# Substitutions in a minibinder against a PAS domain-containing protein

The target was a PAS domain-containing protein from Gammaproteobacteria.

Target sequence: MSDQFEMAEFHWLMDILQTIDVGLVVLDREYNIKLWNSFMENHSGLRPDQTKNQNLFSLFSEIDEAWFKKKAEAVFLLKTRAFVIHEQRPYLFRFENNHPITGRADYMFQNATIIPLSNLDGSTDHICLIVYDVTRAATNQSDLQKLLSQNSSS

Starting binder sequence: SEERQIRQAVGIAYLALLWIEATEEKIVEGMSEEELEKFFKFVEKMGKKSGVPESITERFIRRFREYVRRRR

Predicted structure:
């Protein structure tokens, strides 16, 4: 059995995932990374082979581990989605804004969803973290709030 | 819709996970034909729930059977 054959069969699935405009991360119960898509690679600078089986919190110290685990434990236990919104926490991963000259923030604002991945027997041994870049929406909301406060001062 | 796109993306990511786990953990070496058929039915069911195109799940199953055949 050759690594080239296994890479070819895996590569077509990863190619499909590269066409989506969100971050995808699969984690096991120890929060080790099992899947890391091109969105995550492009913004983190870490290739999938650098993240595979690495602990999420060891690689990304900006993530509040205790808080994230509390959210994720609910997903493992209740098998329901959890949501992280930028109004409460501006980002999970501190990624740079891709347009620093024209951007108004130094970092990407993010929403995230944590989704349980069910096994054949119905148990949950993995979760999928979906990361959305909401920087444009977040900056537009801030612009509107500034306009409203300027009008009220007049 | 955005939710359908996300559900589809999660389904495709799950297929990728299933492939990695099955091939790297040598799970297929211990699977009977009955266990393989249960696995493929799960792949089909999960793909439909996630909105993954049938062509993708069929290709997954075909390539996975080919992988298993080479290891036996």
């Amino acid at each position: 059995m050759s690594d080239q054959f296994e890479m070819a069969e895996f590569h077509w699935l990863m190619d499909i995932l590269q066409t989506i405009d969100v971050g995808l991360v699969v984690l096991d119960r120890e929060y080790n990374i099992k899947l890391w898509n091109s969105f995550m690679e492009n913004h983190s600078g870490l290739r999938p082979d650098q993240t595979k089986n690495q602990n999420l919190f060891s690689l990304f110290s900006e993530i509040d581990e205790a808080w994230f685990k509390k959210k994720a434990e609910a997903v493992f236990l209740l098998k329901t989605r959890a949501f992280v919104i930028h109004e409460q926490r501006p980002y999970l991963f501190r990624f740079e804004n891709n347009h620093p000259i024209t951007g108004r923030a130094d970092y990407m604002f993010q929403n995230a969803t944590i989704i349980p991945l069910s096994n054949l027997d119905g148990s949950t041994d993995h979760i999928c973290l979906i990361v959305y870049d909401v920087t444009r929406a977040a900056t537009n909301q801030s612009d509107l709030q500034k306009l409203l406060s300027q009008n009220s001062s007049s | 819709s955005e939710e359908r796109q996300i559900r589809q993306a999660v389904g495709i990511a799950y297929l990728a996970l299933l492939w990695i786990e099955a091939t790297e953990e040598k799970i297929v070496e211990g699977m009977s034909e009955e266990e393989l058929e249960k696995f493929f039915k799960f792949v089909e069911k999960m793909g439909k729930k996630s909105g993954v195109p049938e062509s993708i799940t069929e290709r997954f199953i075909r390539r996975f059977r080919e992988y298993v055949r080479r290891r036996r």

All structures and binding effects described here came from computation rather than measurement.

## Trial 1: Ala9 to Ile

Binder Ala9, in the first helix, lay against target Ile20 and was changed to Ile. Computationally, the binder carrying this substitution bound comparably to the reference, meaning the best design so far, here the starting sequence.

Ile9 kept the Ile20 contact, and binder Ala13 additionally reached target Leu24. The site apparently had room for a larger hydrophobic side chain but offered little reward for it. The substitution was not retained.

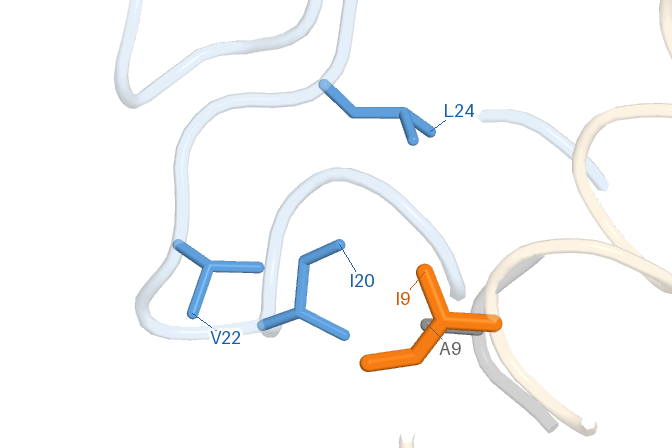
Ala9 to Ile beside target Ile20, Val22 and Leu24, with the old side chain gray, the new one orange and target residues blue. Dashes in these pictures mark polar contacts in a single prediction; only those that persist from model to model count as bonds in the text.

## Trial 2: Ile12 to Leu, Ile20 to Tyr and Ile56 to Phe

In the first helix, binder Ile12 touched target Ile16 and Leu17, and binder Ile20 touched target Phe10. Ile56, in the third helix, met target Trp12 and Ile16. With Leu, Tyr and Phe in their respective places, the binder was predicted to underperform the reference.

No reliable complex was obtained. The new side chains remained largely hydrophobic, suggesting a problem of shape or bulk, but this trial could not assign it to any one position. The reference was kept.

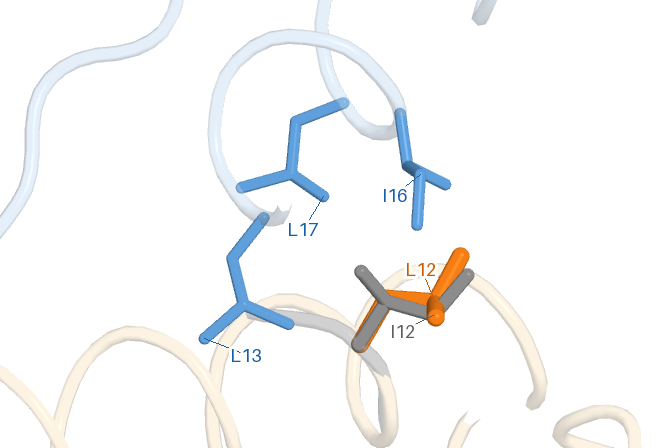
Ile12 to Leu, superposed on the reference pose, with target Leu13, Ile16 and Leu17.

## Trial 3: Ile6 to Ser, Glu21 to Ile and Arg71 to Leu

Binder Ile6 rested on target Val22 and Tyr132, while Glu21 grazed target Lys34 and His126, and Arg71 grazed target Glu6. The predicted affinity conferred by Ser6, Ile21 and Leu71 together trailed that of the reference.

The variant's placement on the target was uncertain. Serine offers little hydrophobic surface, and the other substitutions removed charges lying near oppositely charged target residues. Any of these losses may have mattered, and the set was discarded.

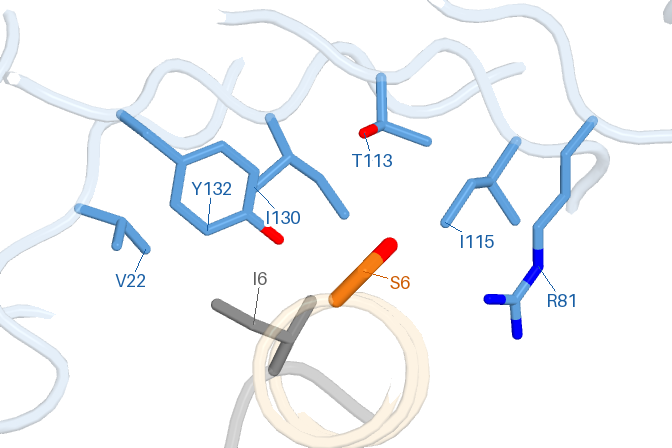
Ile6 to Ser, with target residues including Val22, Ile115, Ile130 and Tyr132.

## Trial 4: Ile56 to Lys

Binder Ile56, which covered Trp12 and Ile16 on a target helix, was replaced by Lys alone. In the calculations, this binder bound unfavorably compared with the reference.

It adopted no well-defined binding mode. A flexible, charged side chain was probably a poor partner for these nonpolar residues, since burying its amino group would cost hydration. Ile56 was kept.

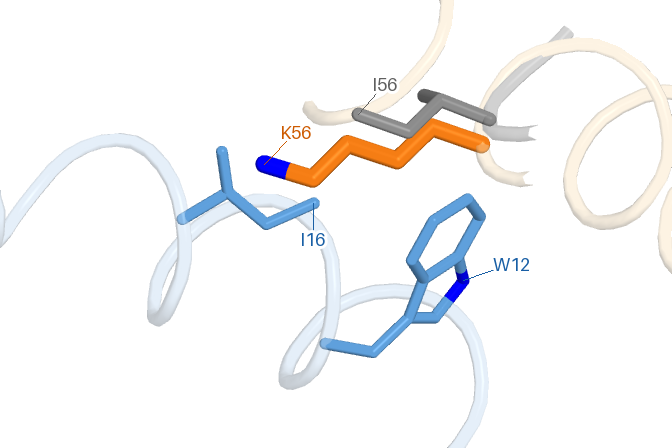
Ile56 to Lys, superposed on the reference pose, with target Trp12 and Ile16.

## Trial 5: Ile6 to Trp, Trp19 to His and Arg59 to Met

Binder Ile6 contacted target Val22 and Tyr132, Trp19 lay against target Glu9 and Phe10, and Arg59 lay against target Trp12. When Trp6, His19 and Met59 were assessed together, the modelled binder fell short of the reference.

The prediction could not position it with confidence. Trp6 may have crowded its site, His19 offered a smaller ring to Phe10, and Met59 lacked a positive charge that could favor an aromatic neighbor. These possibilities were not separated, and no change was carried forward.

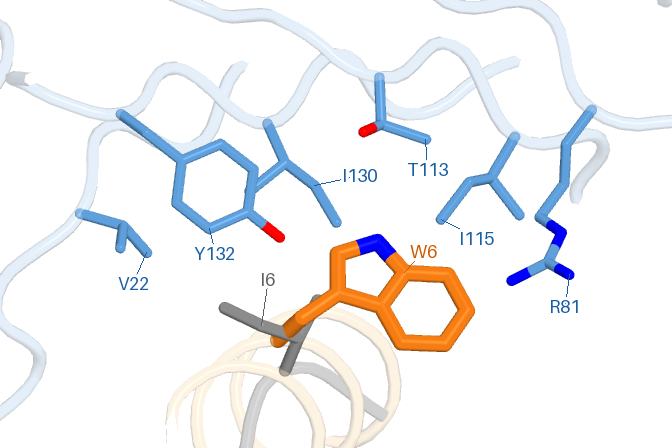
Ile6 to Trp, with target residues including Val22, Arg81, Ile130 and Tyr132.

## Trial 6: Glu2 to Lys, Leu15 to Lys and Arg59 to Val

Binder Glu2 only brushed target Tyr132, whereas Leu15 sat against target Leu13 and Arg59 against target Trp12. The affinity computed for the combination of Lys2, Lys15 and Val59 was below that of the reference.

No trustworthy arrangement of the two chains emerged. Lys15 would have brought a charge to a hydrophobic contact, and Val59 may have been too short to reach Trp12, although neither was tested alone. The reference stood.

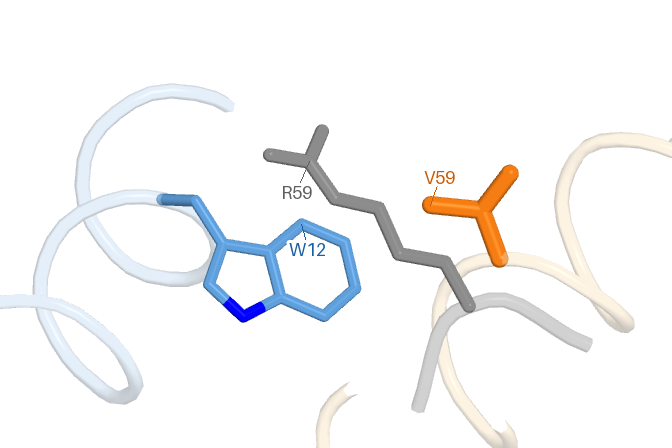
Arg59 to Val, superposed on the reference pose, with target Trp12.

## Trial 7: Glu2 to Lys, Phe60 to Asn and Arg71 to Met

Binder Phe60, in the third helix, nestled against target Trp12 and Leu13. Glu2 and Arg71 made marginal contact with target Tyr132 and Glu6, respectively. Computationally, the binder carrying Lys2, Asn60 and Met71 compared unfavorably with the reference.

Its docking was unresolved. Exchanging an aromatic ring for a small polar amide could have weakened hydrophobic packing, but the charge changes near the chain ends could equally have contributed. All three substitutions were dropped.

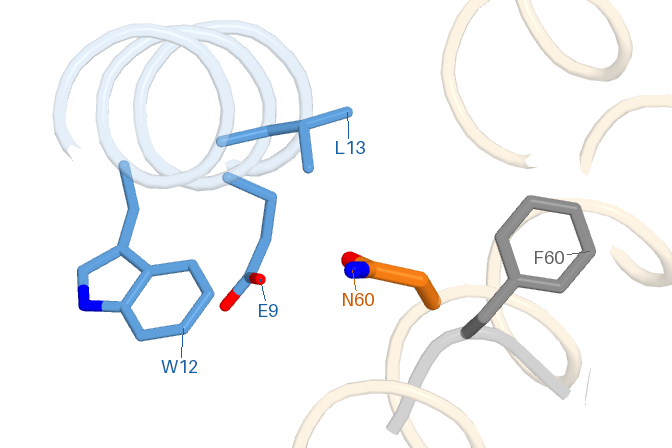
Phe60 to Asn, with target Glu9, Trp12 and Leu13.

## Trial 8: Ile12 to Leu

Binder Ile12, the partner of target Ile16 and Leu17, was changed to Leu, this time on its own. On assessment, the binder was expected to underperform the reference.

The complex could not be modelled reliably. Leu has the same size as Ile but branches one carbon farther from the backbone, so the site appeared sensitive to shape. This substitution could have sufficed to explain trial 2, leaving the effects of Tyr20 and Phe56 unknown. Ile12 was retained.

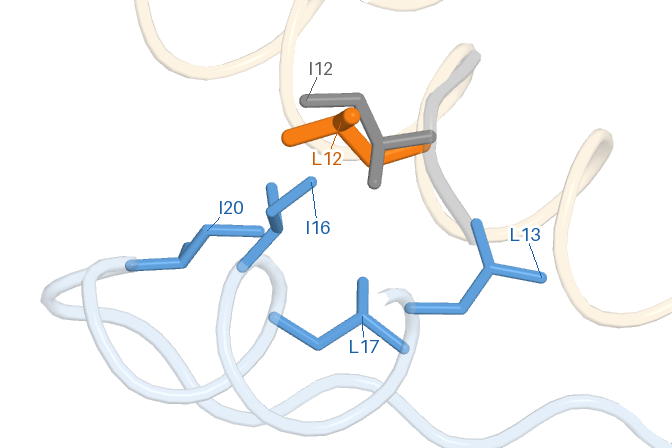
Ile12 to Leu, with target Leu13, Ile16, Leu17 and Ile20.

## Trial 9: Glu21 to Tyr, Glu24 to Ser and Arg70 to Trp

Binder Glu21 lightly touched target Lys34 and His126, Glu24 formed a salt bridge with target Lys52, and Arg70 leaned on target Phe5. The predicted affinity conferred by Tyr21, Ser24 and Trp70 lagged behind that of the reference.

No dependable bound structure resulted. Removing both carboxylates may have cost attraction to the target's lysines, though an effect of the bulky Trp70 could not be excluded. The set was not adopted.

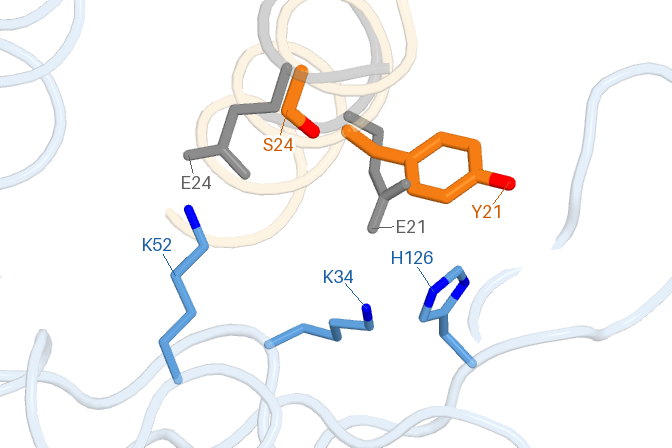
Glu21 to Tyr and Glu24 to Ser, superposed on the reference pose, with target Lys34, Lys52 and His126.

## Trial 10: Gln5 to Arg

Binder Gln5, near the start of the first helix, had no persistent target contact and was changed to Arg. In the calculations, the resulting binder bound far more favorably than the reference.

Arg5 itself only skimmed target Ile20. Elsewhere, binder Ile6 gained contact with that residue, while Trp19 met target Phe5 and hydrogen-bonded to the backbone of target Glu6. The binder may have settled more snugly overall, perhaps helped by a positive charge near target Asp21, but the direct contact of Arg5 did not explain so large a gain. This variant became the reference.

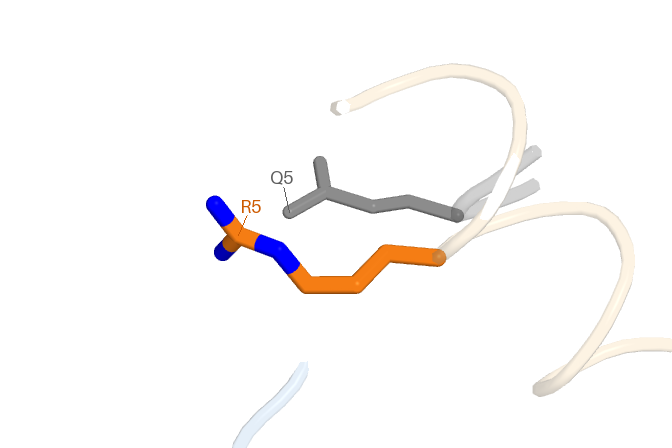
Gln5 to Arg, with no target residue close enough to be drawn.

## Trial 11: Ala9 to Lys

Binder Ala9, still facing target Ile20, was replaced by Lys. Assessed with this substitution, the binder was predicted to underperform the reference by a wide margin.

Its position on the target became uncertain. Because the larger Ile had been tolerated in trial 1, a charge among nonpolar residues, or the greater length of Lys, was a likelier cause than added volume alone. The substitution was discarded.

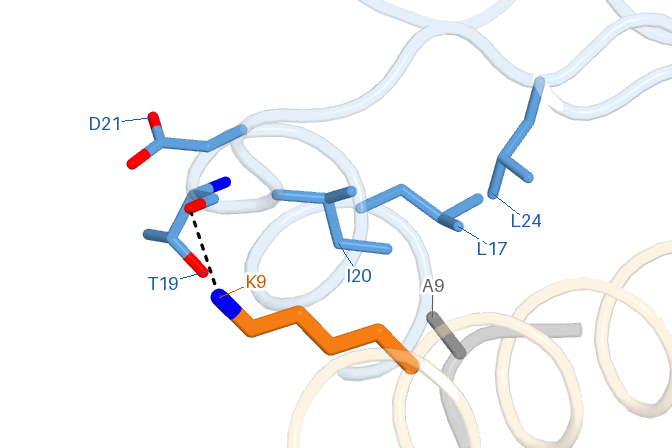
Ala9 to Lys, with target residues including Leu17, Ile20, Asp21 and Leu24.

## Trial 12: Tyr14 to Trp

Binder Tyr14 lay against target loop residues Leu117 and Ser118 and hydrogen-bonded to the Ser118 backbone. The computed affinity conferred by Trp at this position trailed that of the reference greatly.

Trp14 still touched Leu117 but lost Ser118, including the hydrogen bond. Binder Ile6 separated from target Ile20, and Ile12 and Leu15 from target Leu13, while Phe60 and Arg63 gained contact with target Trp12. The fused ring system probably could not offer its polar group in the required position and shifted the first helix. Tyr14 stayed in the reference.

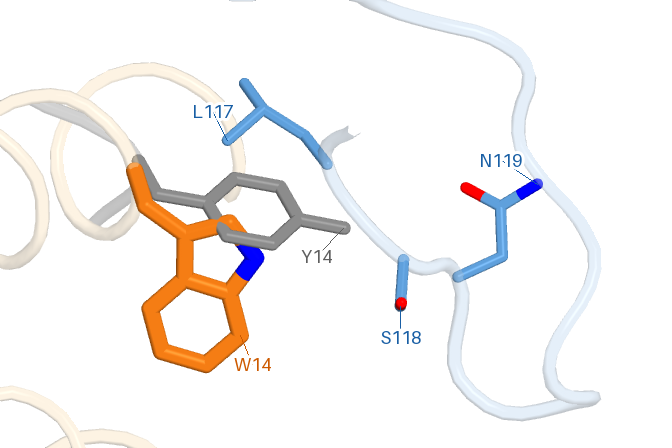
Tyr14 to Trp, with target Leu117, Ser118 and Asn119.

## Trial 13: Glu21 to Asp

Binder Glu21, which hydrogen-bonded to target His126 in the current reference, was changed to Asp. Computationally, this binder bound much less favorably than the reference.

No credible binding geometry was found. The charge was preserved, so the shorter reach of Asp or its weaker tendency to form helices may have been responsible. The reference was unchanged.

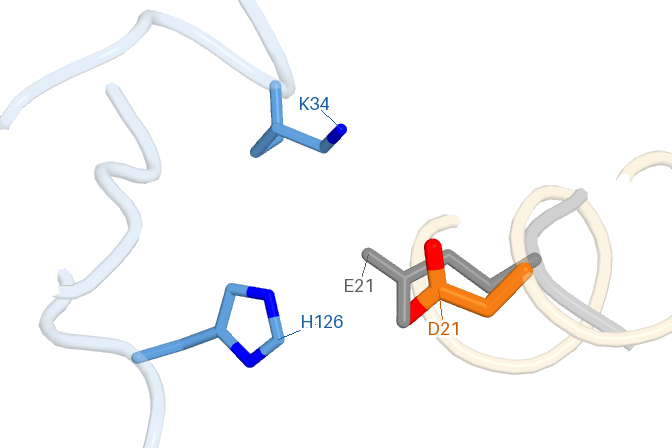
Glu21 to Asp, with target Lys34 and His126.

## Trial 14: Ile20 to Gln

Binder Ile20, which rested against target Phe10, was replaced by Gln. On assessment, the modelled binder outperformed the reference.

Gln20 maintained the Phe10 contact and added hydrogen bonds to target Lys52 and the backbone of target Lys34. The position appeared to border both nonpolar and polar surface, so that the methylene groups of Gln could pack while its amide reached partners unavailable to Ile. The variant, carrying Arg5 and Gln20, became the reference.

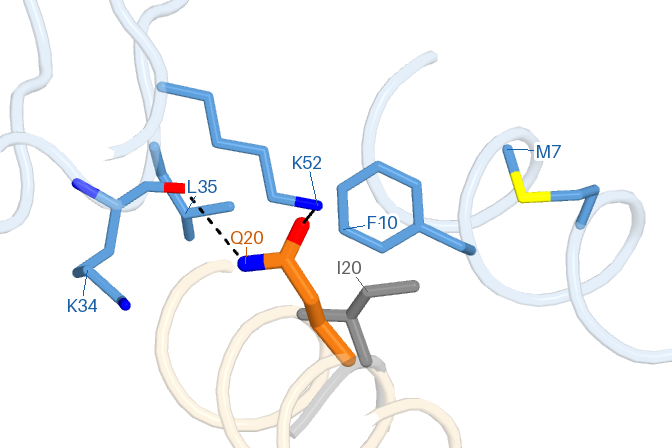
Ile20 to Gln, with target residues including Phe10, Lys34 and Lys52.

## Trial 15: Ala9 to Ile, Tyr14 to His and Ala22 to Tyr

Binder Ala9 touched target Ile20, Tyr14 engaged target Leu117 and Ser118, and Ala22 had no lasting target contact. The predicted affinity conferred by Ile9, His14 and Tyr22 together exceeded that of the reference.

Ile9 remained against target Ile20, and His14 preserved the loop contacts, including the Ser118 backbone hydrogen bond that Trp had lost. Tyr22 did not steadily engage the target. Elsewhere, binder Arg5 formed a salt bridge with target Asp21, Tyr67 hydrogen-bonded to target Glu6, and Phe60 met target Leu13 as Ile12 lost it.

A small adjustment across the interface may have produced the gain. No single substitution could be credited, and Ile9 alone had been neutral in the starting sequence. All three entered the reference.

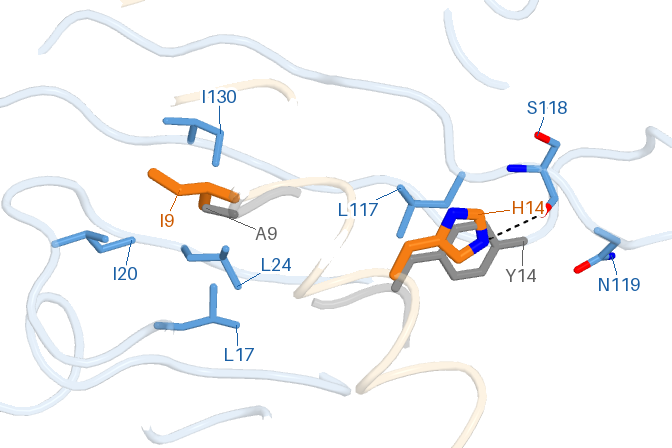
Tyr14 to His and Ala9 to Ile, with target residues including Ile20, Leu24, Leu117 and Ser118.

## Trial 16: Ala13 to Ile

Binder Ala13, in the middle of the first helix, contacted target Leu24 and was changed to Ile. In the calculations, the binder carrying Ile13 bound far less favorably than the reference.

Ile13 touched target Met14, Leu17, Leu24 and Leu35, and binder Ile9 also reached Leu24. However, binder Val10 lost target Cys128 and Ile130, and binder Leu17 lost target Lys34. The larger side chain probably acted as a wedge, gaining local contacts while lifting its neighbors off the target's strands. Ala13 was kept.

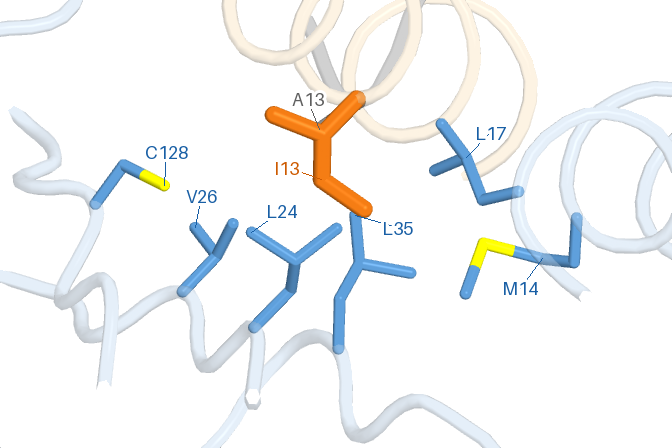
Ala13 to Ile, with target residues including Met14, Leu17, Leu24 and Leu35.

## Resulting design and preferences of the target

The best design overall was that of trial 15, which combined Gln5 to Arg, Ala9 to Ile, Tyr14 to His, Ile20 to Gln and Ala22 to Tyr. It was predicted to bind far better than the starting design, with a confidently modelled interface.

Final binder sequence: SEERRIRQIVGIAHLALLWQEYTEEKIVEGMSEEELEKFFKFVEKMGKKSGVPESITERFIRRFREYVRRRR

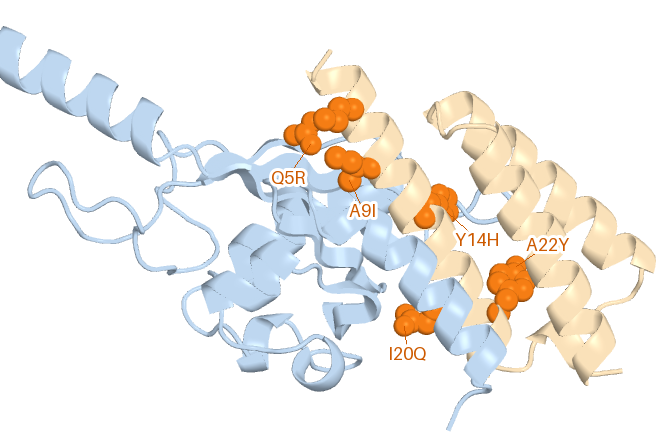
The whole final complex, with the target pale blue, the binder pale orange and side chains that differ from the start shown as orange spheres.

The predictions favored a closely fitted hydrophobic face on the binder's first helix. Ile6, Val10, Ala13 and Leu17 lay on the target's strands, at Tyr132, Ile130, Leu24 and Val26, respectively. Binder Ile12, Leu15, Ala16 and Trp19 covered the target helix from Phe5 to Leu17, supported by Ile56 and Phe60 of the third helix, while Phe42 met target Leu120. Single substitutions supported Ile at positions 12 and 56, Ala at 13, and Ala or Ile at 9.

Around this core, the predictions favored polar side chains of suitable reach. These were Tyr or His at 14 for the target Ser118 backbone, Gln at 20 for the Lys34 backbone, and Glu at 21 near His126 and Lys34. Arg was strongly preferred to Gln at 5, near target Asp21. The final model also paired binder Glu3 with target Arg81, Glu24 with Lys52, Arg59 and Arg63 with Glu9, and Arg71 with Asp3 and Glu6, although these pairs were not tested individually.

The predictions disfavored Lys at hydrophobic positions 9 and 56, added bulk at 13 and 14, and even the conservative exchanges of Ile12 to Leu and Glu21 to Asp.